Student: The target is the toxin Doc from Streptomyces: MSEPLYVDVSWLLDVQGIALGHDDVSVTDYSSLVAAVARHKTRTPTLAESNPDAAWRAAALLHTIVRLEPLPHRNSLFVAFVTTQYLDQSGEGIDPPYGALSDLIRKARETRLKIYDIADTLRSWRI

The starting minibinder is: SNTVKEQLEELVDQIDEAFNDVLNGKISVKGITKEEMLMLLALLKYDVKEILVEFDDLSDEEKEEKLKEMREKLEDLKKHFN

Structure prediction before any mutation:
Amino acid sequence: MSEPLYVDVSWLLDVQGIALGHDDVSVTDYSSLVAAVARHKTRTPTLAESNPDAAWRAAALLHTIVRLEPLPHRNSLFVAFVTTQYLDQSGEGIDPPYGALSDLIRKARETRLKIYDIADTLRSWRI
Amino acid sequence: SNTVKEQLEELVDQIDEAFNDVLNGKISVKGITKEEMLMLLALLKYDVKEILVEFDDLSDEEKEEKLKEMREKLEDLKKHFN
């Protein structure tokens, strides 16, 4: 059994650079990144007898970053890159229908979508 | 209510201040590591912001309970401050 991919704040900052290039967009809320890292590592309390898969961990990153908005601009673009890079590096890459990932991120921002719902959606797109 | 919501928003600001004070070394911690304290403060901020997202769906009683719980959690964390 392969070990889960655990990322850190440095990894998230590297993804920011990929997503946003050399724009002068800075993280205004470092604690939001710390929270996202903490949550993706946590075994879920509501599934105490299951190991979170990569989709669940990606969903935890997605949800936390959407809710806490560490970036004042282009946060949704950042979220999209974090989600796809995490899943690709976990070996569980996705091929969503055109626009579907953007729609998922918008729903996570604008509704009370839960991590389990996000993870199920991501799993449905797995190649 | 308006006052409970404002108190939750103030609590987010208090957590941010505590986080930055610990991060920058203005406050030292005891009994746990600096990194653990930063993680716990960040998670508490997440919890409070989630309550604010769901605020209008909560009864007045639930709003008061959540405010009390979040304040108690912050005070418990502050027991680690030197």

Tutor: Every structure and outcome here is predicted, and none comes from measurement.

Student: What does Leu40Asn do to the binder?

Tutor: It comes out behind the starting design in the prediction. Neither side chain at this helix 2 position keeps contact with the target, so contacts don't explain the loss. Asparagine may simply support the helix less well.

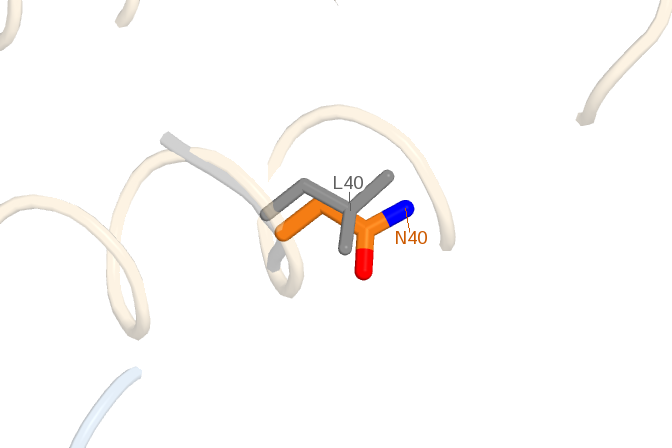
Leu40Asn, with the old side chain gray and the new orange; target residues, blue in other close-ups, are too distant to appear. Here and below, any dashes link polar atoms that lie close in one sampled model; some don't hold up in repeat predictions, and the text doesn't count them.

Student: And Leu43Ala, on the same helix?

Tutor: It scores far below the start. Leucine rests against the target's Ala38 and Arg39, which alanine no longer reaches. The binder's Tyr46 also loses its hydrogen bond to that arginine, and its Glu50 stops packing against target Arg67, suggesting that leucine steadies its neighbors.

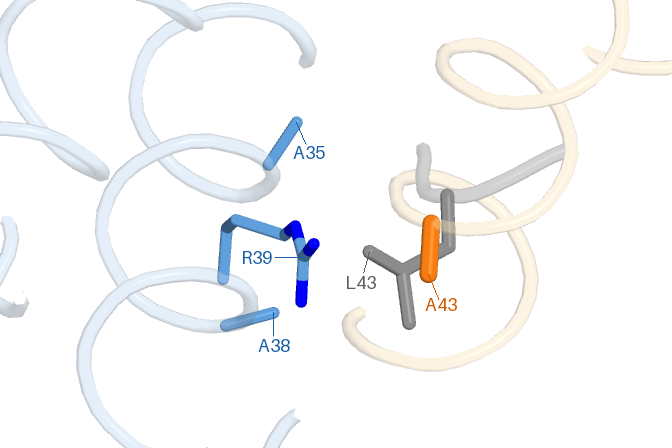
Leu43Ala beside the target's Ala35, Ala38 and Arg39.

Student: What about Glu50Asp?

Tutor: The prediction is about level, so glutamate stays. Aspartate gives up packing against the target's Arg67 but keeps the salt bridge, which may be the more useful contact at this helix 2 position.

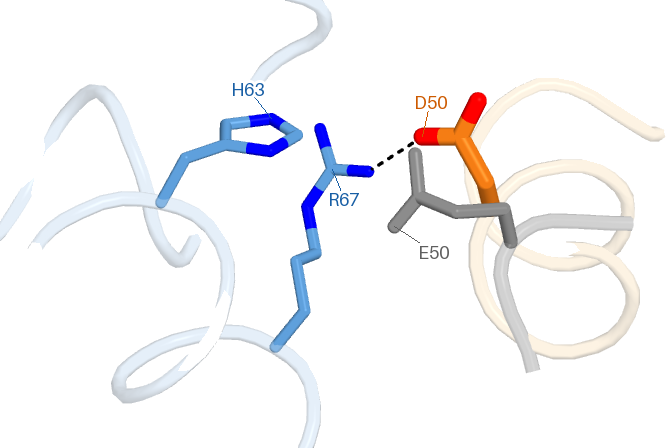
Glu50Asp with the target's His63 and Arg67.

Student: How does Tyr46Gly fare?

Tutor: It is predicted to bind worse. From helix 2, tyrosine hydrogen-bonds to the target's Arg39 and His63 and lies against its Arg39, Thr64 and Leu68. Glycine only grazes this patch. New polar contacts from the binder's Asp47, Lys49 and Glu54 apparently cannot replace the ring.

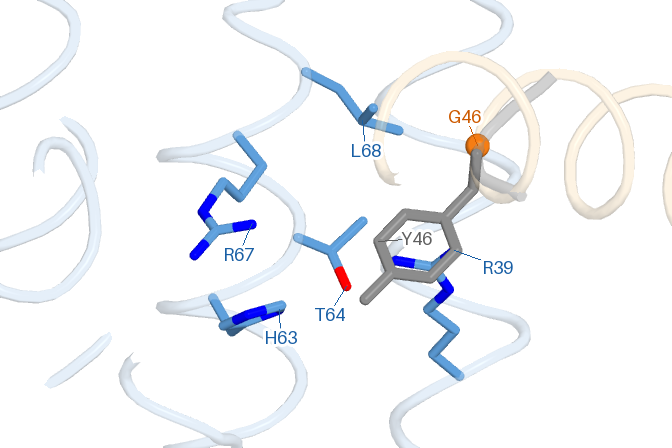
Tyr46Gly among the target's Arg39, His63, Thr64 and Leu68.

Student: What happens with Phe19His + Asp57Asn?

Tutor: This variant falls far behind in the prediction. On binder helix 1, Phe19 covers the target's Tyr30, Ser31 and Val34, while Asp57 on helix 2 forms a salt bridge with target Arg112. The variant cannot be placed reliably, and this pair alone doesn't show which mutation is responsible.

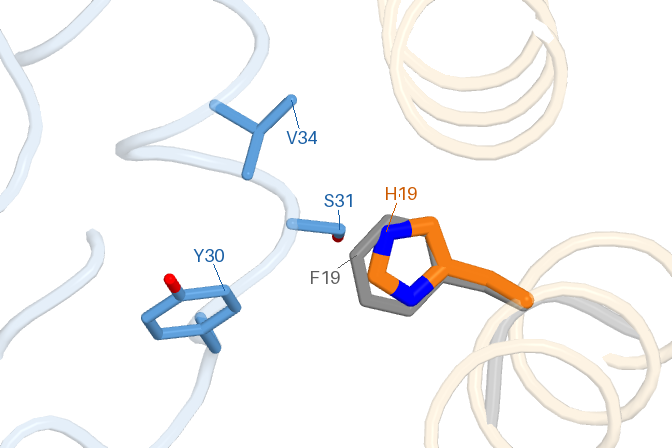
Phe19His, overlaid on the earlier design's pose, with the target's Tyr30, Ser31 and Val34.

Student: And Leu23Asn?

Tutor: It scores about the same as the start and isn't kept. Both side chains merely brush the target's Tyr30 from helix 1, so there is probably little to lose.

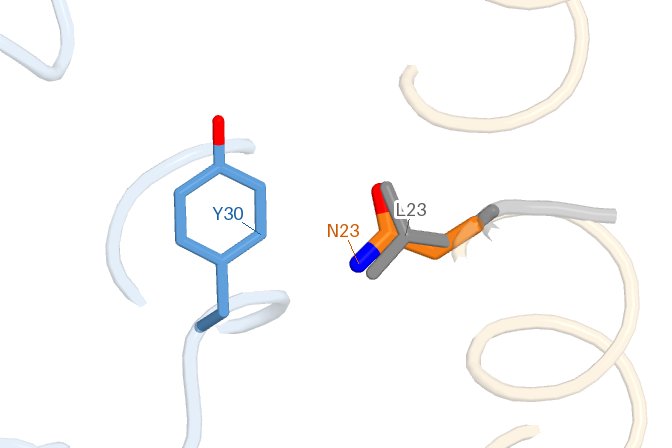
Leu23Asn near the target's Tyr30.

Student: What does Phe19Ile do?

Tutor: It is expected to hurt badly, and leaves no trustworthy binding arrangement. Isoleucine is hydrophobic too, but its short, branched shape probably cannot match a flat ring against the target's Tyr30, Ser31 and Val34.

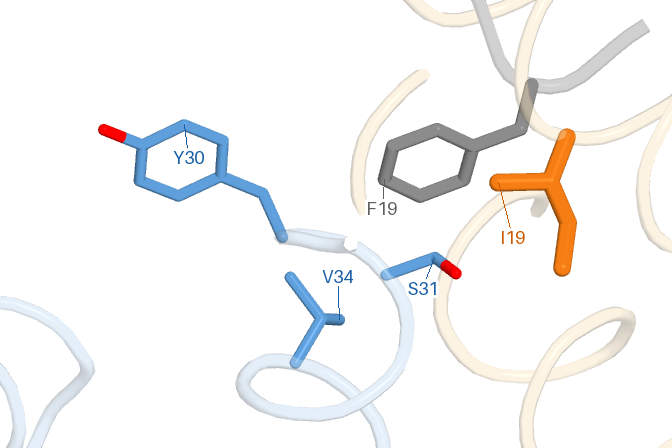
Phe19Ile beside the target's Tyr30, Ser31 and Val34.

Student: How about Leu38Met + Met39Leu, in helix 2?

Tutor: The pair scores far below the start. Position 38 still only skims the target, and 39 still meets the target's Ala38. Binder Asp16 gains a hydrogen bond to target Ser31, while binder Glu50 loses its packing against target Arg67. These modest shifts don't explain so large a drop.

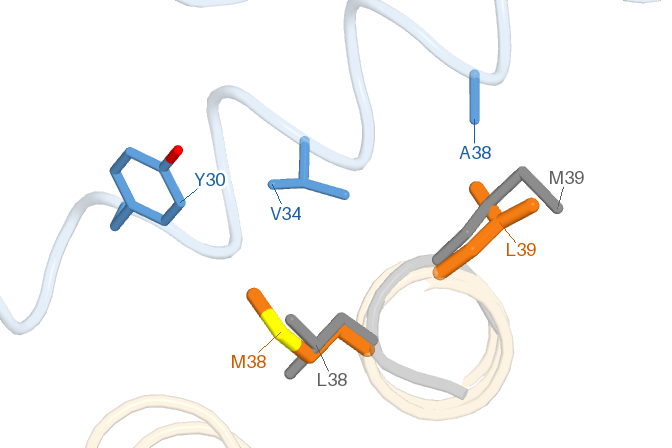
Leu38Met + Met39Leu with the target's Tyr30, Val34 and Ala38.

Student: And Phe19Leu?

Tutor: Predicted binding is much worse. Without the ring against the target's Tyr30, Ser31 and Val34, the binder's placement becomes uncertain. As with isoleucine, being hydrophobic seems insufficient.

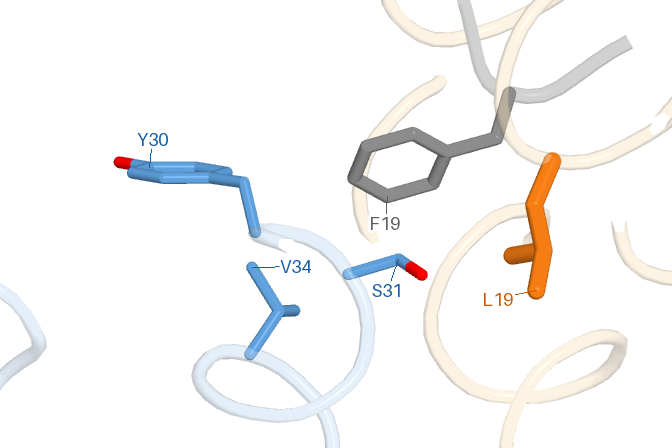
Phe19Leu near the target's Tyr30, Ser31 and Val34.

Student: What comes of Leu23Met + Tyr46Glu?

Tutor: It comes out far behind, with no dependable predicted pose. The binder's Leu23 hardly engages the target, so losing tyrosine's broad packing and hydrogen bonds is the likelier cause, though neither mutation is isolated.

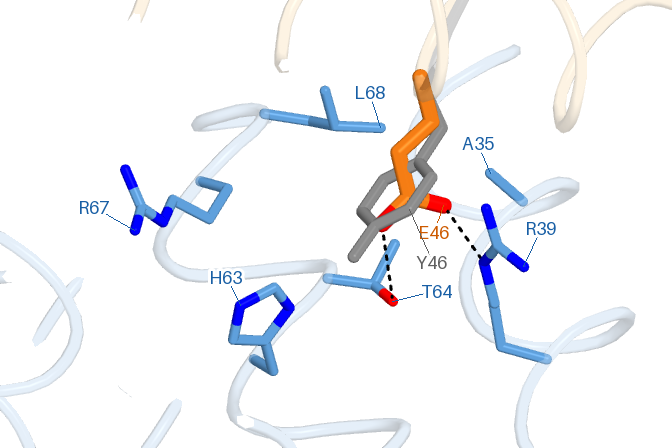
Tyr46Glu among the target's Arg39, His63, Thr64 and Leu68.

Student: What about Met39Glu?

Tutor: It scores above the start and becomes the working design. Glutamate preserves methionine's contact with the target's Ala38 and adds a salt bridge to its Lys41. The likely advantage is a side chain long enough to pack while offering a negative tip to a nearby positive charge.

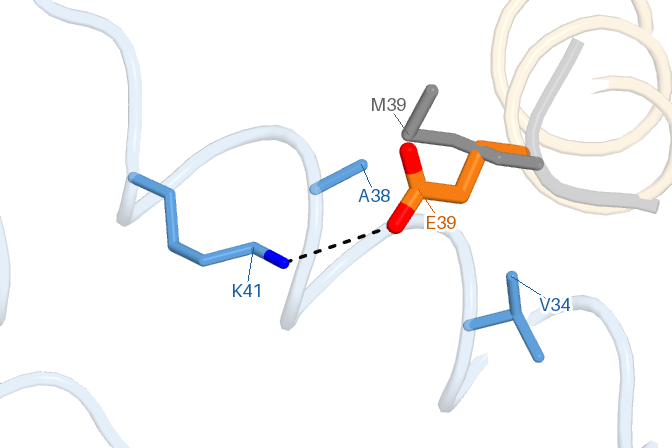
Met39Glu with the target's Val34, Ala38 and Lys41.

Student: How does Ala42Ile + Leu43Ala compare with that?

Tutor: It is predicted to bind far worse, and its position on the target is unresolved. Ala42, on binder helix 2, nestles against the target's Ser31, Val34 and Ala35, where isoleucine may be too bulky. However, Leu43Ala already scores poorly alone, so crowding remains a guess.

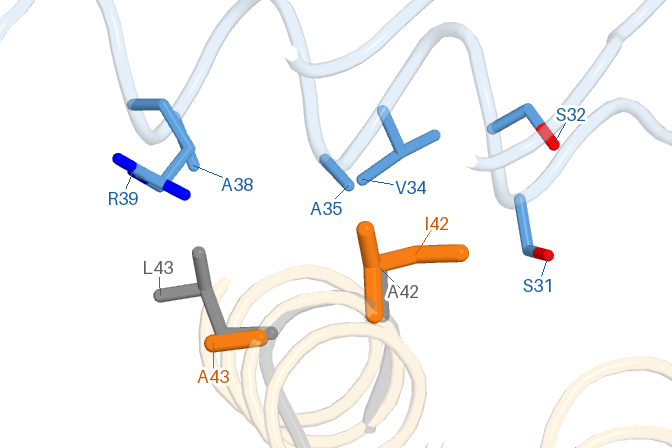
Ala42Ile + Leu43Ala, overlaid on the earlier design's pose, with the target's Ser31, Val34, Ala35, Ala38 and Arg39.

Student: And Ala42Val + Leu43Glu?

Tutor: This also scores far below the working design, without a reliable pose. Valine might crowd alanine's snug site, or glutamate might poorly replace leucine's nonpolar contact with the target's Ala38 and Arg39. The two effects can't be separated.

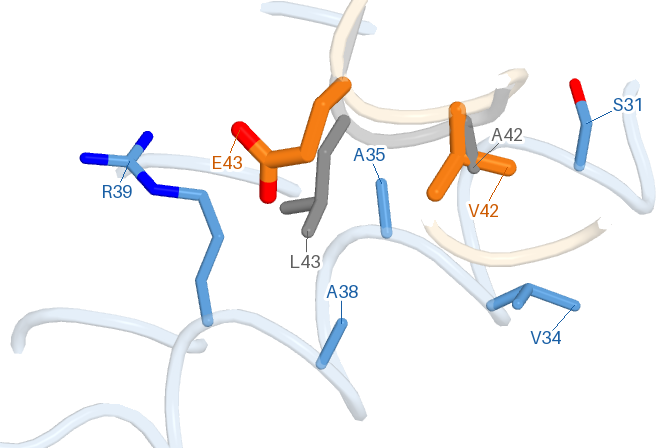
Ala42Val + Leu43Glu beside the target's Ser31, Val34, Ala35, Ala38 and Arg39.

Student: What does Glu39Met + Ala42Ser do?

Tutor: It comes out behind in the prediction. Serine keeps alanine's contacts and adds a hydrogen bond to the backbone of target Ala35, but restoring methionine removes the salt bridge to target Lys41. That reversal could account for the loss, leaving serine's own effect unclear.

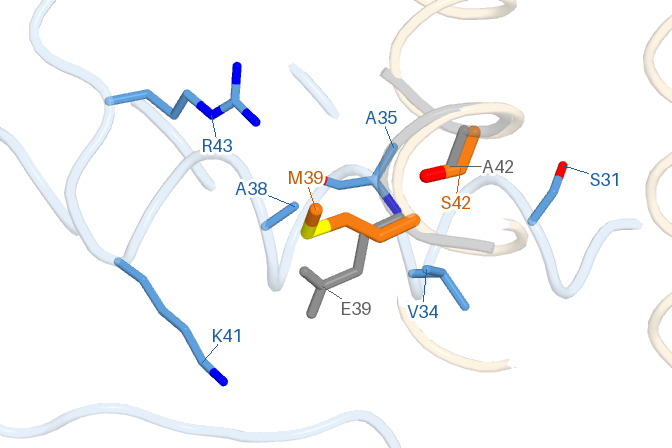
Glu39Met + Ala42Ser with the target's Ser31, Val34, Ala35, Ala38 and Lys41.

Student: How about Glu50Val?

Tutor: It is expected to hurt. Valine loses the salt bridge to the target's Arg67 and scarcely reaches that residue. The bridge from binder Glu39 to target Lys41 also disappears. Since aspartate is tolerated here, lost charge pairing is a plausible cause in this design.

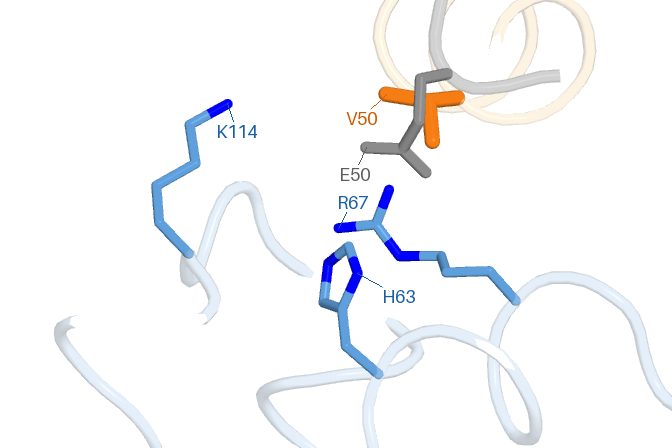
Glu50Val near the target's His63, Arg67 and Lys114.

Student: And Phe19Asp?

Tutor: It scores far below the working design and cannot be positioned with confidence. A small charged group probably suits the target's Tyr30 and Val34 poorly, since it covers little surface and is costly to remove from water.

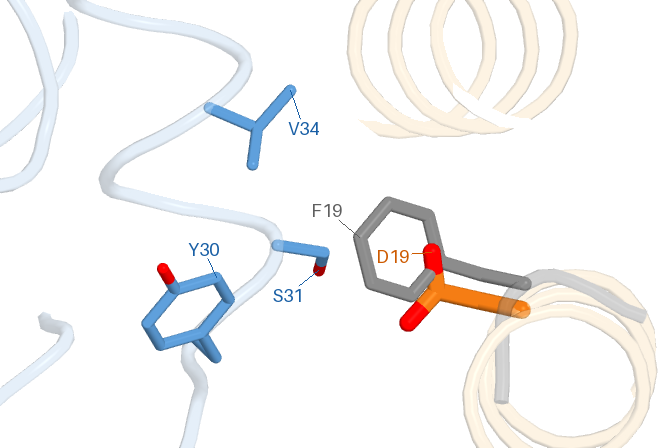
Phe19Asp with the target's Tyr30, Ser31 and Val34.

Student: What happens with Val53His, further along helix 2?

Tutor: It comes out ahead in the prediction and joins Glu39 in the working design. Like valine, histidine lies against the target's Arg67, but it also hydrogen-bonds to that arginine and to the backbone of Thr111 in a target loop. Binder Glu54 gains packing against target Arg112. A ring with polar nitrogens seems well suited to these polar surroundings.

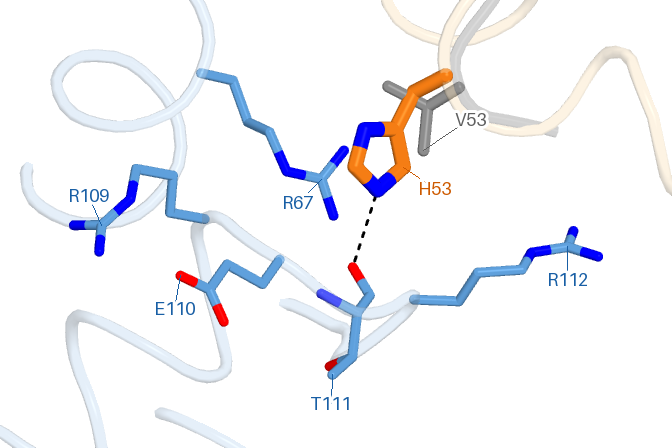
Val53His among the target's Arg67, Thr111 and Arg112.

Student: What does Phe19Leu do in this background?

Tutor: Again, it is predicted to bind much worse. Of the ring's three target partners, leucine retains only a faint touch on Ser31. The binder's Leu23 and Ala42 also lose packing against target Tyr30 and Ser31, respectively, suggesting that phenylalanine seats this whole region.

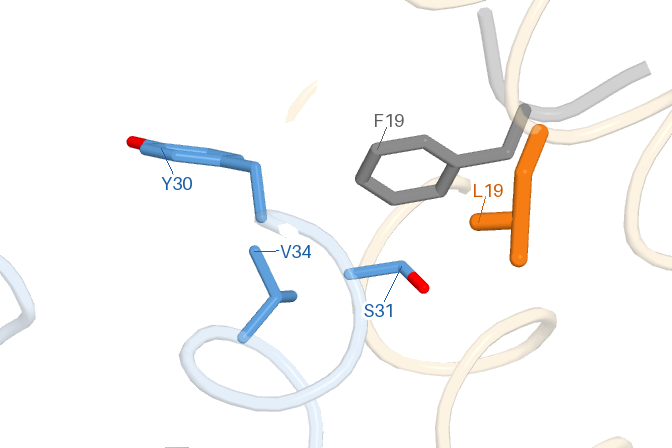
Phe19Leu beside the target's Tyr30, Ser31 and Val34.

Student: And Leu23Phe + Glu50Val?

Tutor: The pair scores above the working design, and both mutations are kept. Phenylalanine takes over leucine's contact with target Tyr30, while valine gives up the salt bridge to target Arg67. The binder's Lys45 and Tyr46 gain packing against target Leu68 and Arg67, respectively, though its Ala42 loses contact with target Ser31. Glu50Val alone scores worse in an earlier design, so Phe23 may outweigh its cost, or His53 may make the bridge dispensable. No variant settles which.

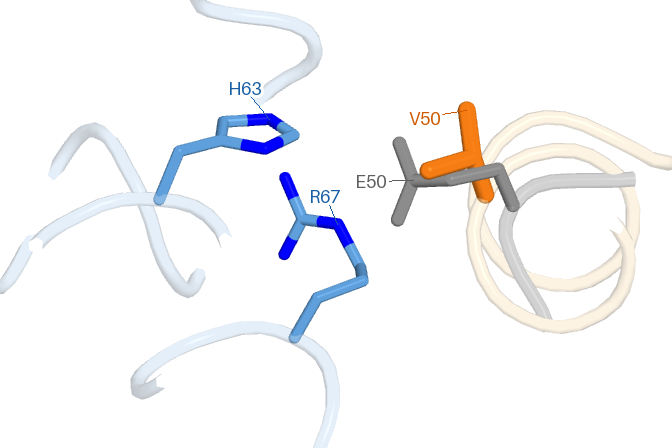
Glu50Val with the target's His63 and Arg67.

Student: Which design is best overall?

Tutor: The one carrying Leu23Phe + Met39Glu + Glu50Val + Val53His. It scores far above the start, with a confidently predicted interface. Its sequence is: SNTVKEQLEELVDQIDEAFNDVFNGKISVKGITKEEMLELLALLKYDVKVILHEFDDLSDEEKEEKLKEMREKLEDLKKHFN

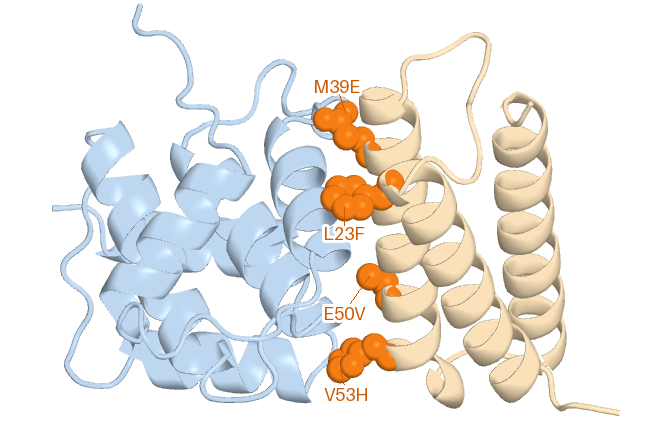
The final complex, with the target pale blue, the binder pale orange and side chains that differ from the start as orange spheres.

Student: So what does this target want from a binder?

Tutor: The predictions favor a packed core of binder side chains: phenylalanine at 19 against the target's Tyr30, Ser31 and Val34, leucine at 43 against its Ala38 and Arg39, and tyrosine at 46 across its Arg39, His63, Thor64 and Leu68. Alanine looks safest at 42, although that position only changes alongside others.

Around that core, they favor polar partners. Histidine at 53 reaches the target's Arg67 and the backbone of its Thr111. Glutamate is preferred to methionine at 39, though its bridge to target Lys41 is absent from the final model. The binder's Lys45, Glu54 and Asp57 pair with the target's Asp29, Lys114 and Arg112, respectively, but none is mutated alone. Phenylalanine at 23 and valine at 50 are supported only as a pair.

The predictions argue against replacing the binder's Phe19, stripping the side chains from 43 or 46, swapping the residues at 38 and 39, or putting asparagine at 40, even though that position makes no steady contact with the target.